A lysine on one helix of the target, ringed by aromatic, aliphatic and polar side chains of the starting nanobody, was the most distinctive residue of the site. The target was a PadR N-terminal domain-containing transcription regulator from Thermoplasmatales.

Target sequence: MRNELILKGTINLLILTQISKKPMYGYAIEKEINSMINTPLPTGTIYTLLHNLENRNFIKFTVKKNNNGRISKIYEITPDGKKFLKFHLEPLNTVSMIIKYLISEIPKIT

Starting nanobody sequence: QVQLVESGGGLAKPGGSLRLSCVATGTISSYGLMGWYRQAPGKDRELVAEITSGGTTFYADSVKGRFTISRDDAKNAVYLQMSDLKSEDTAVYYCNIFEPSGPFSIGDIEDYWGQGTRVTVSS

The two are predicted to dock like this:
Amino acid sequence: MRNELILKGTINLLILTQISKKPMYGYAIEKEINSMINTPLPTGTIYTLLHNLENRNFIKFTVKKNNNGRISKIYEITPDGKKFLKFHLEPLNTVSMIIKYLISEIPKIT
Amino acid sequence: QVQLVESGGGLAKPGGSLRLSCVATGTISSYGLMGWYRQAPGKDRELVAEITSGGTTFYADSVKGRFTISRDDAKNAVYLQMSDLKSEDTAVYYCNIFEPSGPFSIGDIEDYWGQGTRVTVSS
Repeated sequence: MRNELILKGTINLLILTQISKKPMYGYAIEKEINSMINTPLPTGTIYTLLHNLENRNFIKFTVKKNNNGRISKIYEITPDGKKFLKFHLEPLNTVSMIIKYLISEIPKIT
Repeated sequence: QVQLVESGGGLAKPGGSLRLSCVATGTISSYGLMGWYRQAPGKDRELVAEITSGGTTFYADSVKGRFTISRDDAKNAVYLQMSDLKSEDTAVYYCNIFEPSGPFSIGDIEDYWGQGTRVTVSS
């Protein structure tokens, strides 16, 4: 849906912000994002976003072999990912002002 | 086509000042992230400073309080005022303009780089 595309764009920035603080496992990213938006995303949504972010070179992963022999991906932000975050500061300010306005006006519709 | 033309590099004494300039030829947007990077001999390229379209700045810790980045969108220019220069500031300095195709972009990214201008601070 179109609103899901806008939300996914915002979720991408949120993912980048979390990973920029420290490298993270995919499941930890999913938990953190779902907690922050207070509504669980459909299963697999975060992993689809991570795949797309990696393809765009905004994140990269290292592979770690756990004590039980299983392989886990640890994601970290790239320099291009940091640039992408910083680029969005002014667009996010604009969108925030528009959203605040809409939230104040919609309840007034008669 | 966009080309970034840097100027202002050269030789300085410790404690001295230099002003780097970078002017883009061609059409760039006013929304791009502009910045300066540097590469010292034997080291990786590192961020020096960045400035957003709204004027928010980011600095490497090693240059905070000594360097000031600014931009002039009417001239398609980004500047780096360097003060209190140290020998560790010796490097080739690169101008960068980073332009995703738009907010939340799923499209192409333009990442323009200059050829570099050398800054040497006497040891």

That lysine, Lys83, lay near the target's Asp80, Phe84 and Phe87. Numbering runs sequentially along each chain, following no antibody scheme. All structures and effects on binding were computed by a predictive model rather than measured.

## Trial 1: P100V and I106W

Both edits lay in CDR3, where Pro100 rested on target Phe84 and Phe87, and Ile106 grazed target Arg56. Predicted binding improved, and the variant became the working design. Val100 kept both phenylalanine contacts, while Trp106 reached target Leu5 and Gly9. Added hydrophobic contact may have helped, but neither edit was isolated.

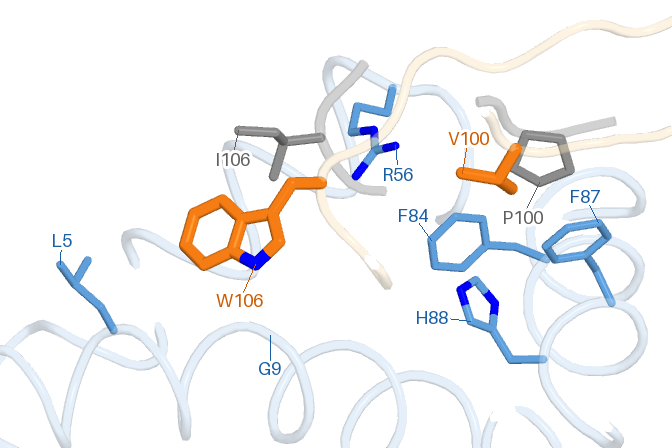
P100V and I106W near target Leu5, Gly9, Phe84 and Phe87, with old side chains gray, new ones orange and target residues blue. Throughout, dashed lines are the polar contacts of just the one model drawn; some don't hold up in repeat predictions, and the text doesn't count them.

## Trial 2: S53N, F98W and I109V

Binder Ser53 skimmed target Glu90, Phe98 lay against target Lys83, Phe84 and Phe87, and Ile109 met target Phe58 and Phe84. Editing them together gave lower predicted affinity. Trp98 exchanged Phe87 for target Phe58 and Asp80, Val109 lost Phe84, and binder Tyr37 left Lys83. The bulkier indole may have disturbed packing around the lysine.

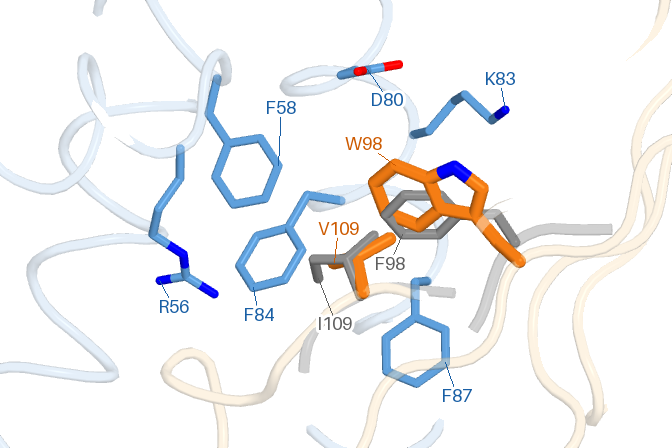
F98W and I109V beside target Phe58, Asp80, Lys83, Phe84 and Phe87.

## Trial 3: G32Y, F98E and V100F

These edits replaced binder Gly32, at the edge of target Phe87, and Phe98 and Val100, which covered that ring and target Phe84. The variant ranked far worse than the working design. No reliable pose emerged, although a carboxylate on an aromatic patch and crowding by new rings were plausible causes.

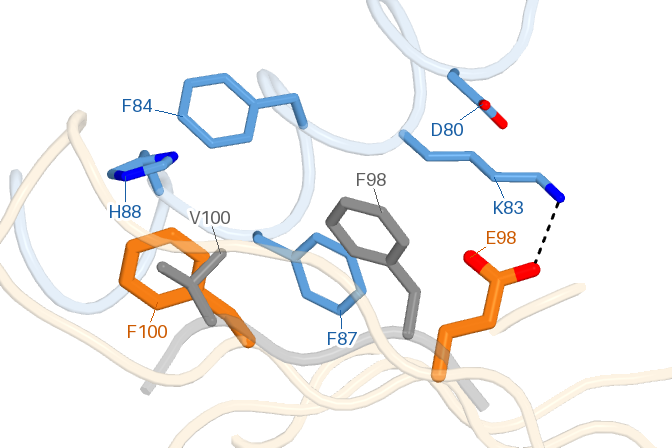
F98E and V100F with target Lys83, Phe84, Phe87 and His88.

## Trial 4: Y31P, G54S and F58L

Binder Tyr31 touched target Phe87, the Gly54 backbone hydrogen-bonded to target Glu90, and binder Phe58 leaned on target Lys86. Predicted binding was sharply reduced by their replacement. The nanobody could not be placed with confidence, so distortion of CDR1 or CDR2 remained a conjecture.

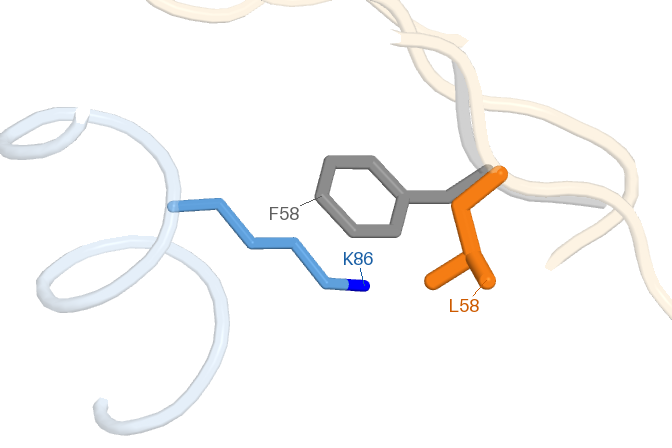
Binder F58L beside target Lys86, overlaid on the earlier design's pose.

## Trial 5: F98I

This edit removed the binder ring lying on target Lys83, Phe84 and Phe87. Predicted binding was essentially unchanged, and Phe98 was kept. Ile98 held Lys83 and Phe87 but not Phe84, while binder Trp106 gained contacts. An aliphatic side chain therefore appeared adequate here.

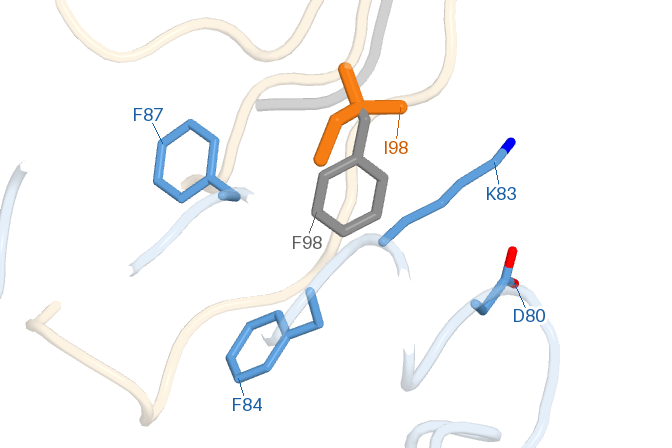
F98I among target Asp80, Lys83, Phe84 and Phe87.

## Trial 6: F58P and F98Y

Proline replaced binder Phe58, which flanked target Lys86, and a hydroxyl was added to Phe98, beside target Lys83. Predicted affinity was far lower. Without a trustworthy pose, contacts offered no explanation, though proline may have disrupted the strand at the end of CDR2.

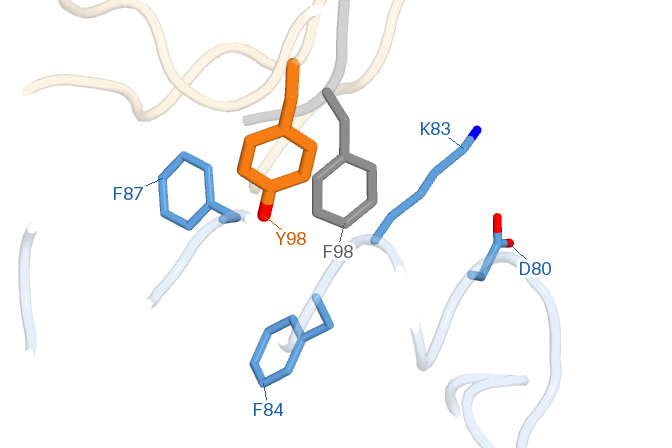
F98Y near target Lys83, Phe84 and Phe87, overlaid on the earlier design's pose.

## Trial 7: Y31V and G54Q

The edits changed binder Tyr31, on target Phe87, and Gly54, whose backbone bonded to target Glu90. This pair ranked worse. Val31 made no lasting contact, and Gln54 lay against Glu90 without the hydrogen bond. Either loss could have contributed, although that bond had also vanished in trial 5 without evident cost.

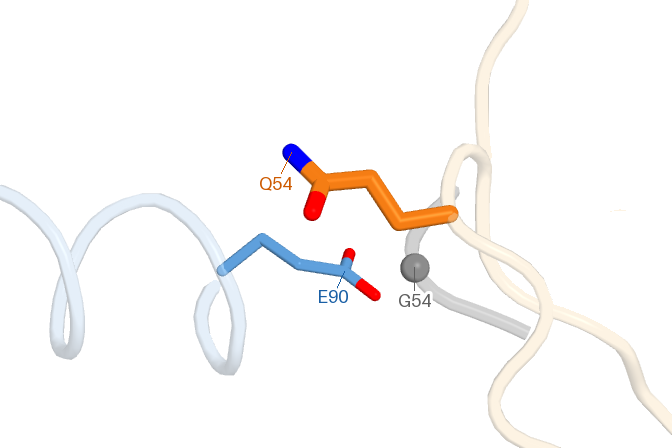
G54Q beside target Glu90.

## Trial 8: Y31K, G107D and D111N

Binder Tyr31 covered target Phe87, and the Gly107 backbone bonded to target Arg56. Binder Asp111 formed a salt bridge with target Lys83 but sat close to target Asp80. With all three replaced, predicted affinity was higher, and the edits were carried forward. Asn111 hydrogen-bonded to both Asp80 and Lys83, whereas Lys31 only brushed Phe87 and Asp107 had no stable partner. Relief of repulsion between carboxylates was a plausible reason, though untested alone.

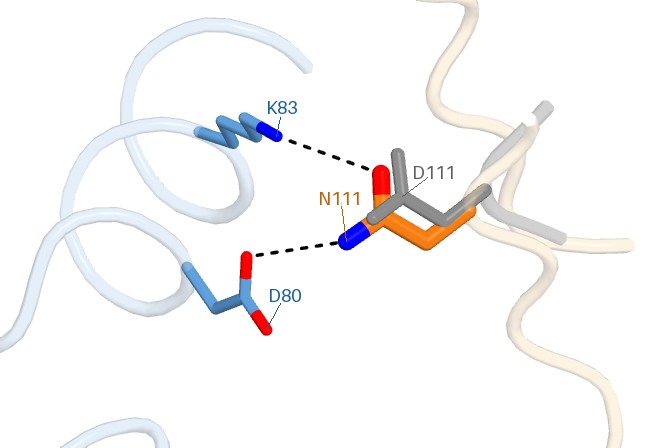
D111N with target Asp80 and Lys83.

## Trial 9: W106I

This edit restored the original isoleucine in place of binder Trp106, which by then touched target Asn12, Leu53, Arg56, Phe58 and Phe84. The reversion ranked better and entered the working design. Ile106 kept Arg56, Phe58 and Phe84 and added target Asn52. The smaller side chain probably fitted the loop's current position more easily.

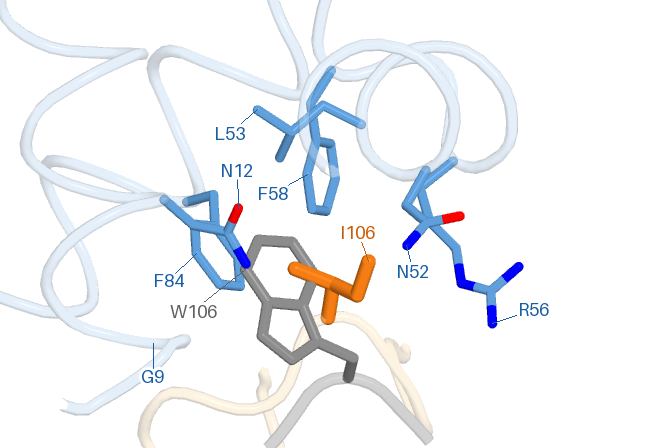
W106I among target Asn12, Asn52, Leu53, Arg56, Phe58 and Phe84.

## Trial 10: I109V

Binder Ile109, against target Phe58 and Phe84, was shortened by one carbon. Predicted binding stayed about level, so the edit was set aside. Val109 reached both rings, suggesting that the extra carbon was dispensable, and binder Val100 picked up target His88.

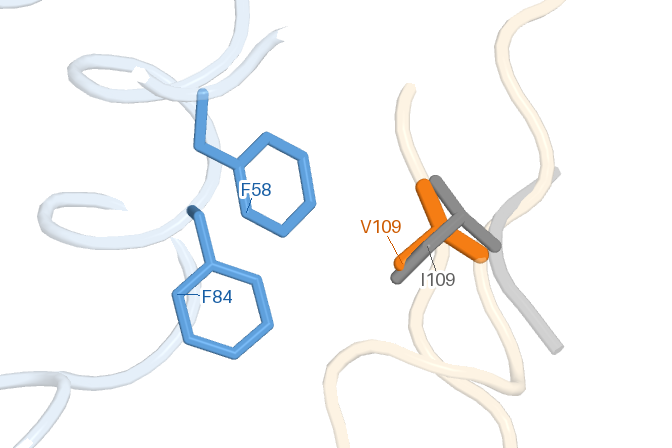
I109V against target Phe58 and Phe84.

## Trial 11: E99K and S105D

Charges were altered at binder Glu99 and Ser105, which scarcely reached target Phe87 and Phe84, respectively. The variant ranked about the same and was not adopted. Both new side chains remained peripheral, which may be why their charges mattered little.

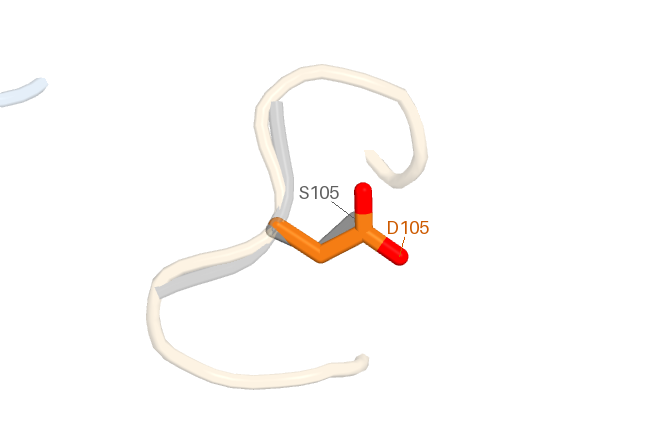
S105D, with no target residue near enough to be drawn.

## Trial 12: G102V and I109V

Valine replaced binder Gly102, which had no consistent target contact, and Ile109, on target Phe58 and Phe84. Predicted binding improved, and both edits were retained. Val109 kept its partners, and Val102 still had none. Because I109V alone had been neutral, the gain pointed to G102V, by itself or in combination. The contacts did not explain it, but replacing glycine may have stiffened CDR3.

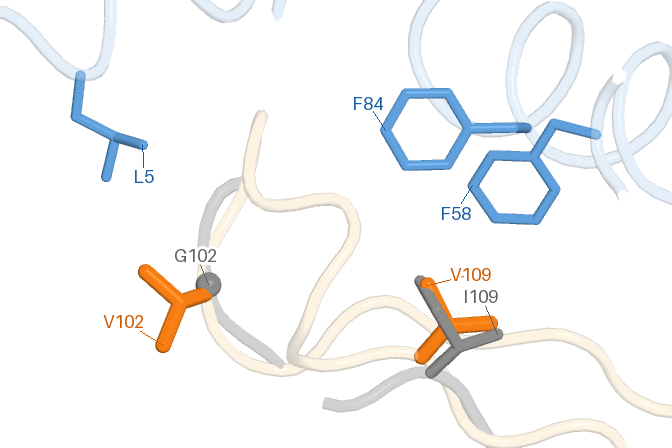
G102V and I109V with target Leu5, Phe58 and Phe84.

## Trial 13: F98Y and S105R

The edits enlarged binder Phe98, on target Lys83, Phe84 and Phe87, and Ser105, at the margin of Phe84. The result was lower predicted affinity. Both residues kept their neighbours, but binder Asn111 lost its hydrogen bond to target Asp80. The tyrosine hydroxyl may have upset that polar network, although an effect of Arg105 could not be excluded.

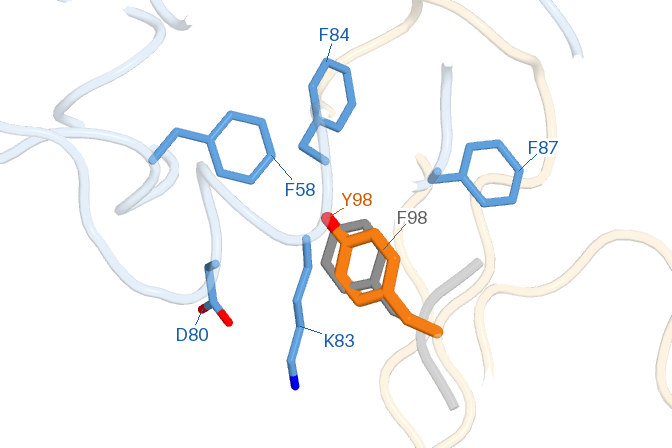
F98Y near target Asp80, Lys83, Phe84 and Phe87.

## Trial 14: F98W and F104H

Binder Phe98, beside target Lys83, was changed together with Phe104, which nestled among target Leu13, His88, Pro91, Leu92 and Val95. Predicted binding was greatly reduced, and no dependable pose was obtained. Polar histidine probably suited that largely hydrophobic pocket poorly, and tryptophan may have added crowding.

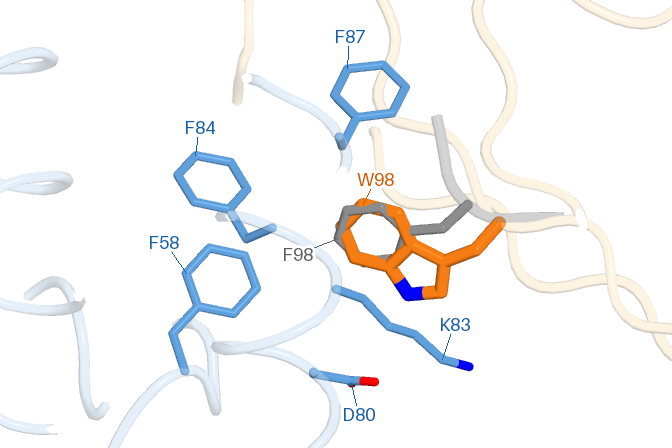
F98W with target Phe58, Asp80, Lys83, Phe84 and Phe87.

## Trial 15: G54K and I106M

Before these edits, binder Gly54 bonded through its backbone to target Glu90, and Ile106 contacted target Asn52, Arg56, Phe58 and Phe84. Predicted affinity hardly moved, and the working design stood. Lys54 lay against Glu90 without a salt bridge, while Met106 added target Leu53 and a backbone bond to Arg56. Gains and losses may have balanced.

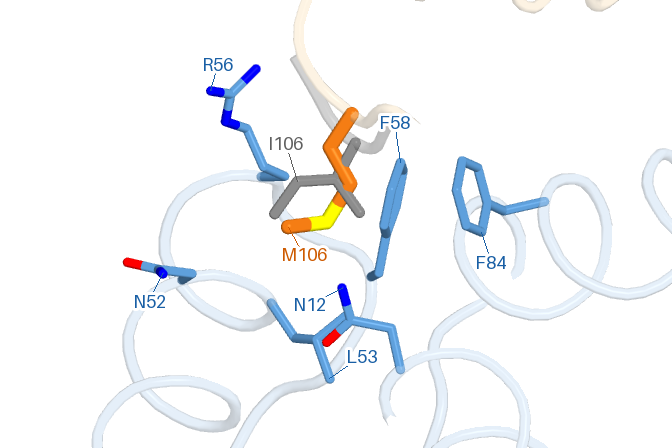
I106M among target Asn52, Leu53, Arg56, Phe58 and Phe84.

## Trial 16: S101L

Leucine replaced Ser101, a CDR3 residue with no persistent target contact. Predicted binding was effectively unchanged, and serine stayed. Leu101 also found no partner, so its hydrophobic surface presumably went unused.

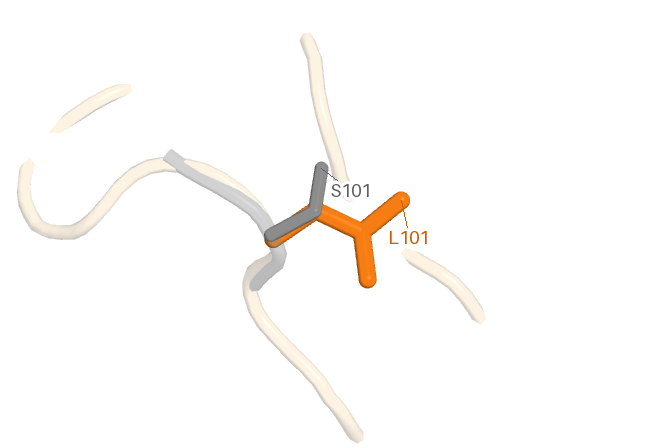
S101L, with no target residue within drawing range.

## Trial 17: D107E

This edit lengthened binder Asp107, which now formed a salt bridge with target Arg56. The variant ranked roughly level and was not kept. Glu107 touched Arg56 without the bridge, suggesting that the ion pair contributed little.

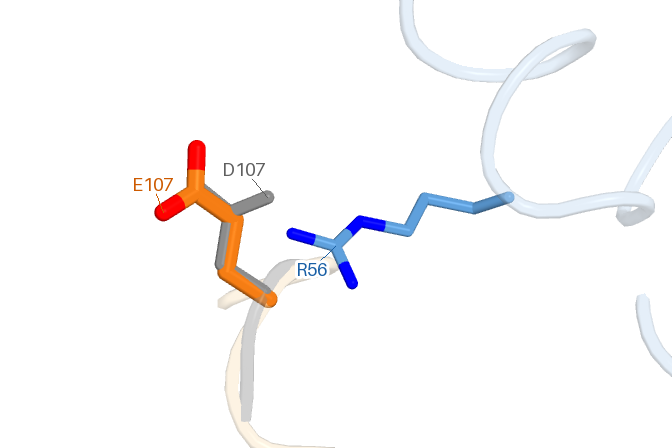
D107E beside target Arg56.

## The resulting design

The best design came from trial 12 and carried Y31K, P100V, G102V, G107D, I109V and D111N. It ranked far better than the start, with moderate confidence in its predicted interface.

Final sequence: QVQLVESGGGLAKPGGSLRLSCVATGTISSKGLMGWYRQAPGKDRELVAEITSGGTTFYADSVKGRFTISRDDAKNAVYLQMSDLKSEDTAVYYCNIFEVSVPFSIDDVENYWGQGTRVTVSS

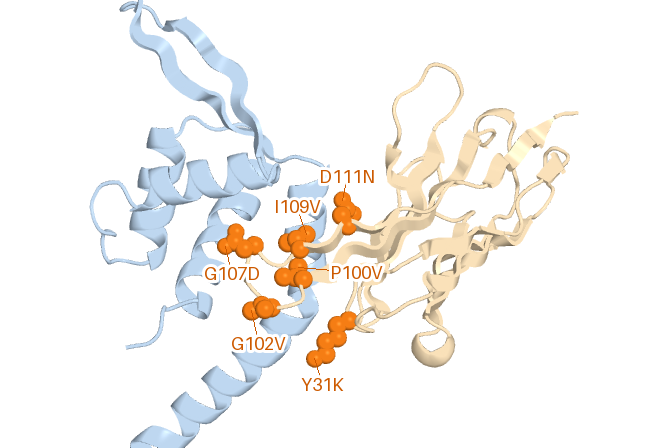
The final complex, with the target pale blue, the binder pale orange and side chains differing from the start as orange spheres.

The predictions favored a hydrophobic CDR3 face: phenylalanine at 104 in the pocket formed around target Leu13 and Leu92, phenylalanine or isoleucine at 98 and valine at 100 over target Phe87, and aliphatic residues or methionine at 106, with valine or isoleucine at 109, against target Phe58 and Phe84. They also favored valine over glycine at 102. The best design placed neutral Asn111 by target Asp80 and Lys83. Its CDR2 kept Glu50 and Phe58 on target Lys86, and Thr52 and Gly54 on target Glu90.

Designs with larger or charged residues at binder position 98, histidine at 104, or a replacement for binder Phe58 were disfavored, although each of these edits was tested only alongside others.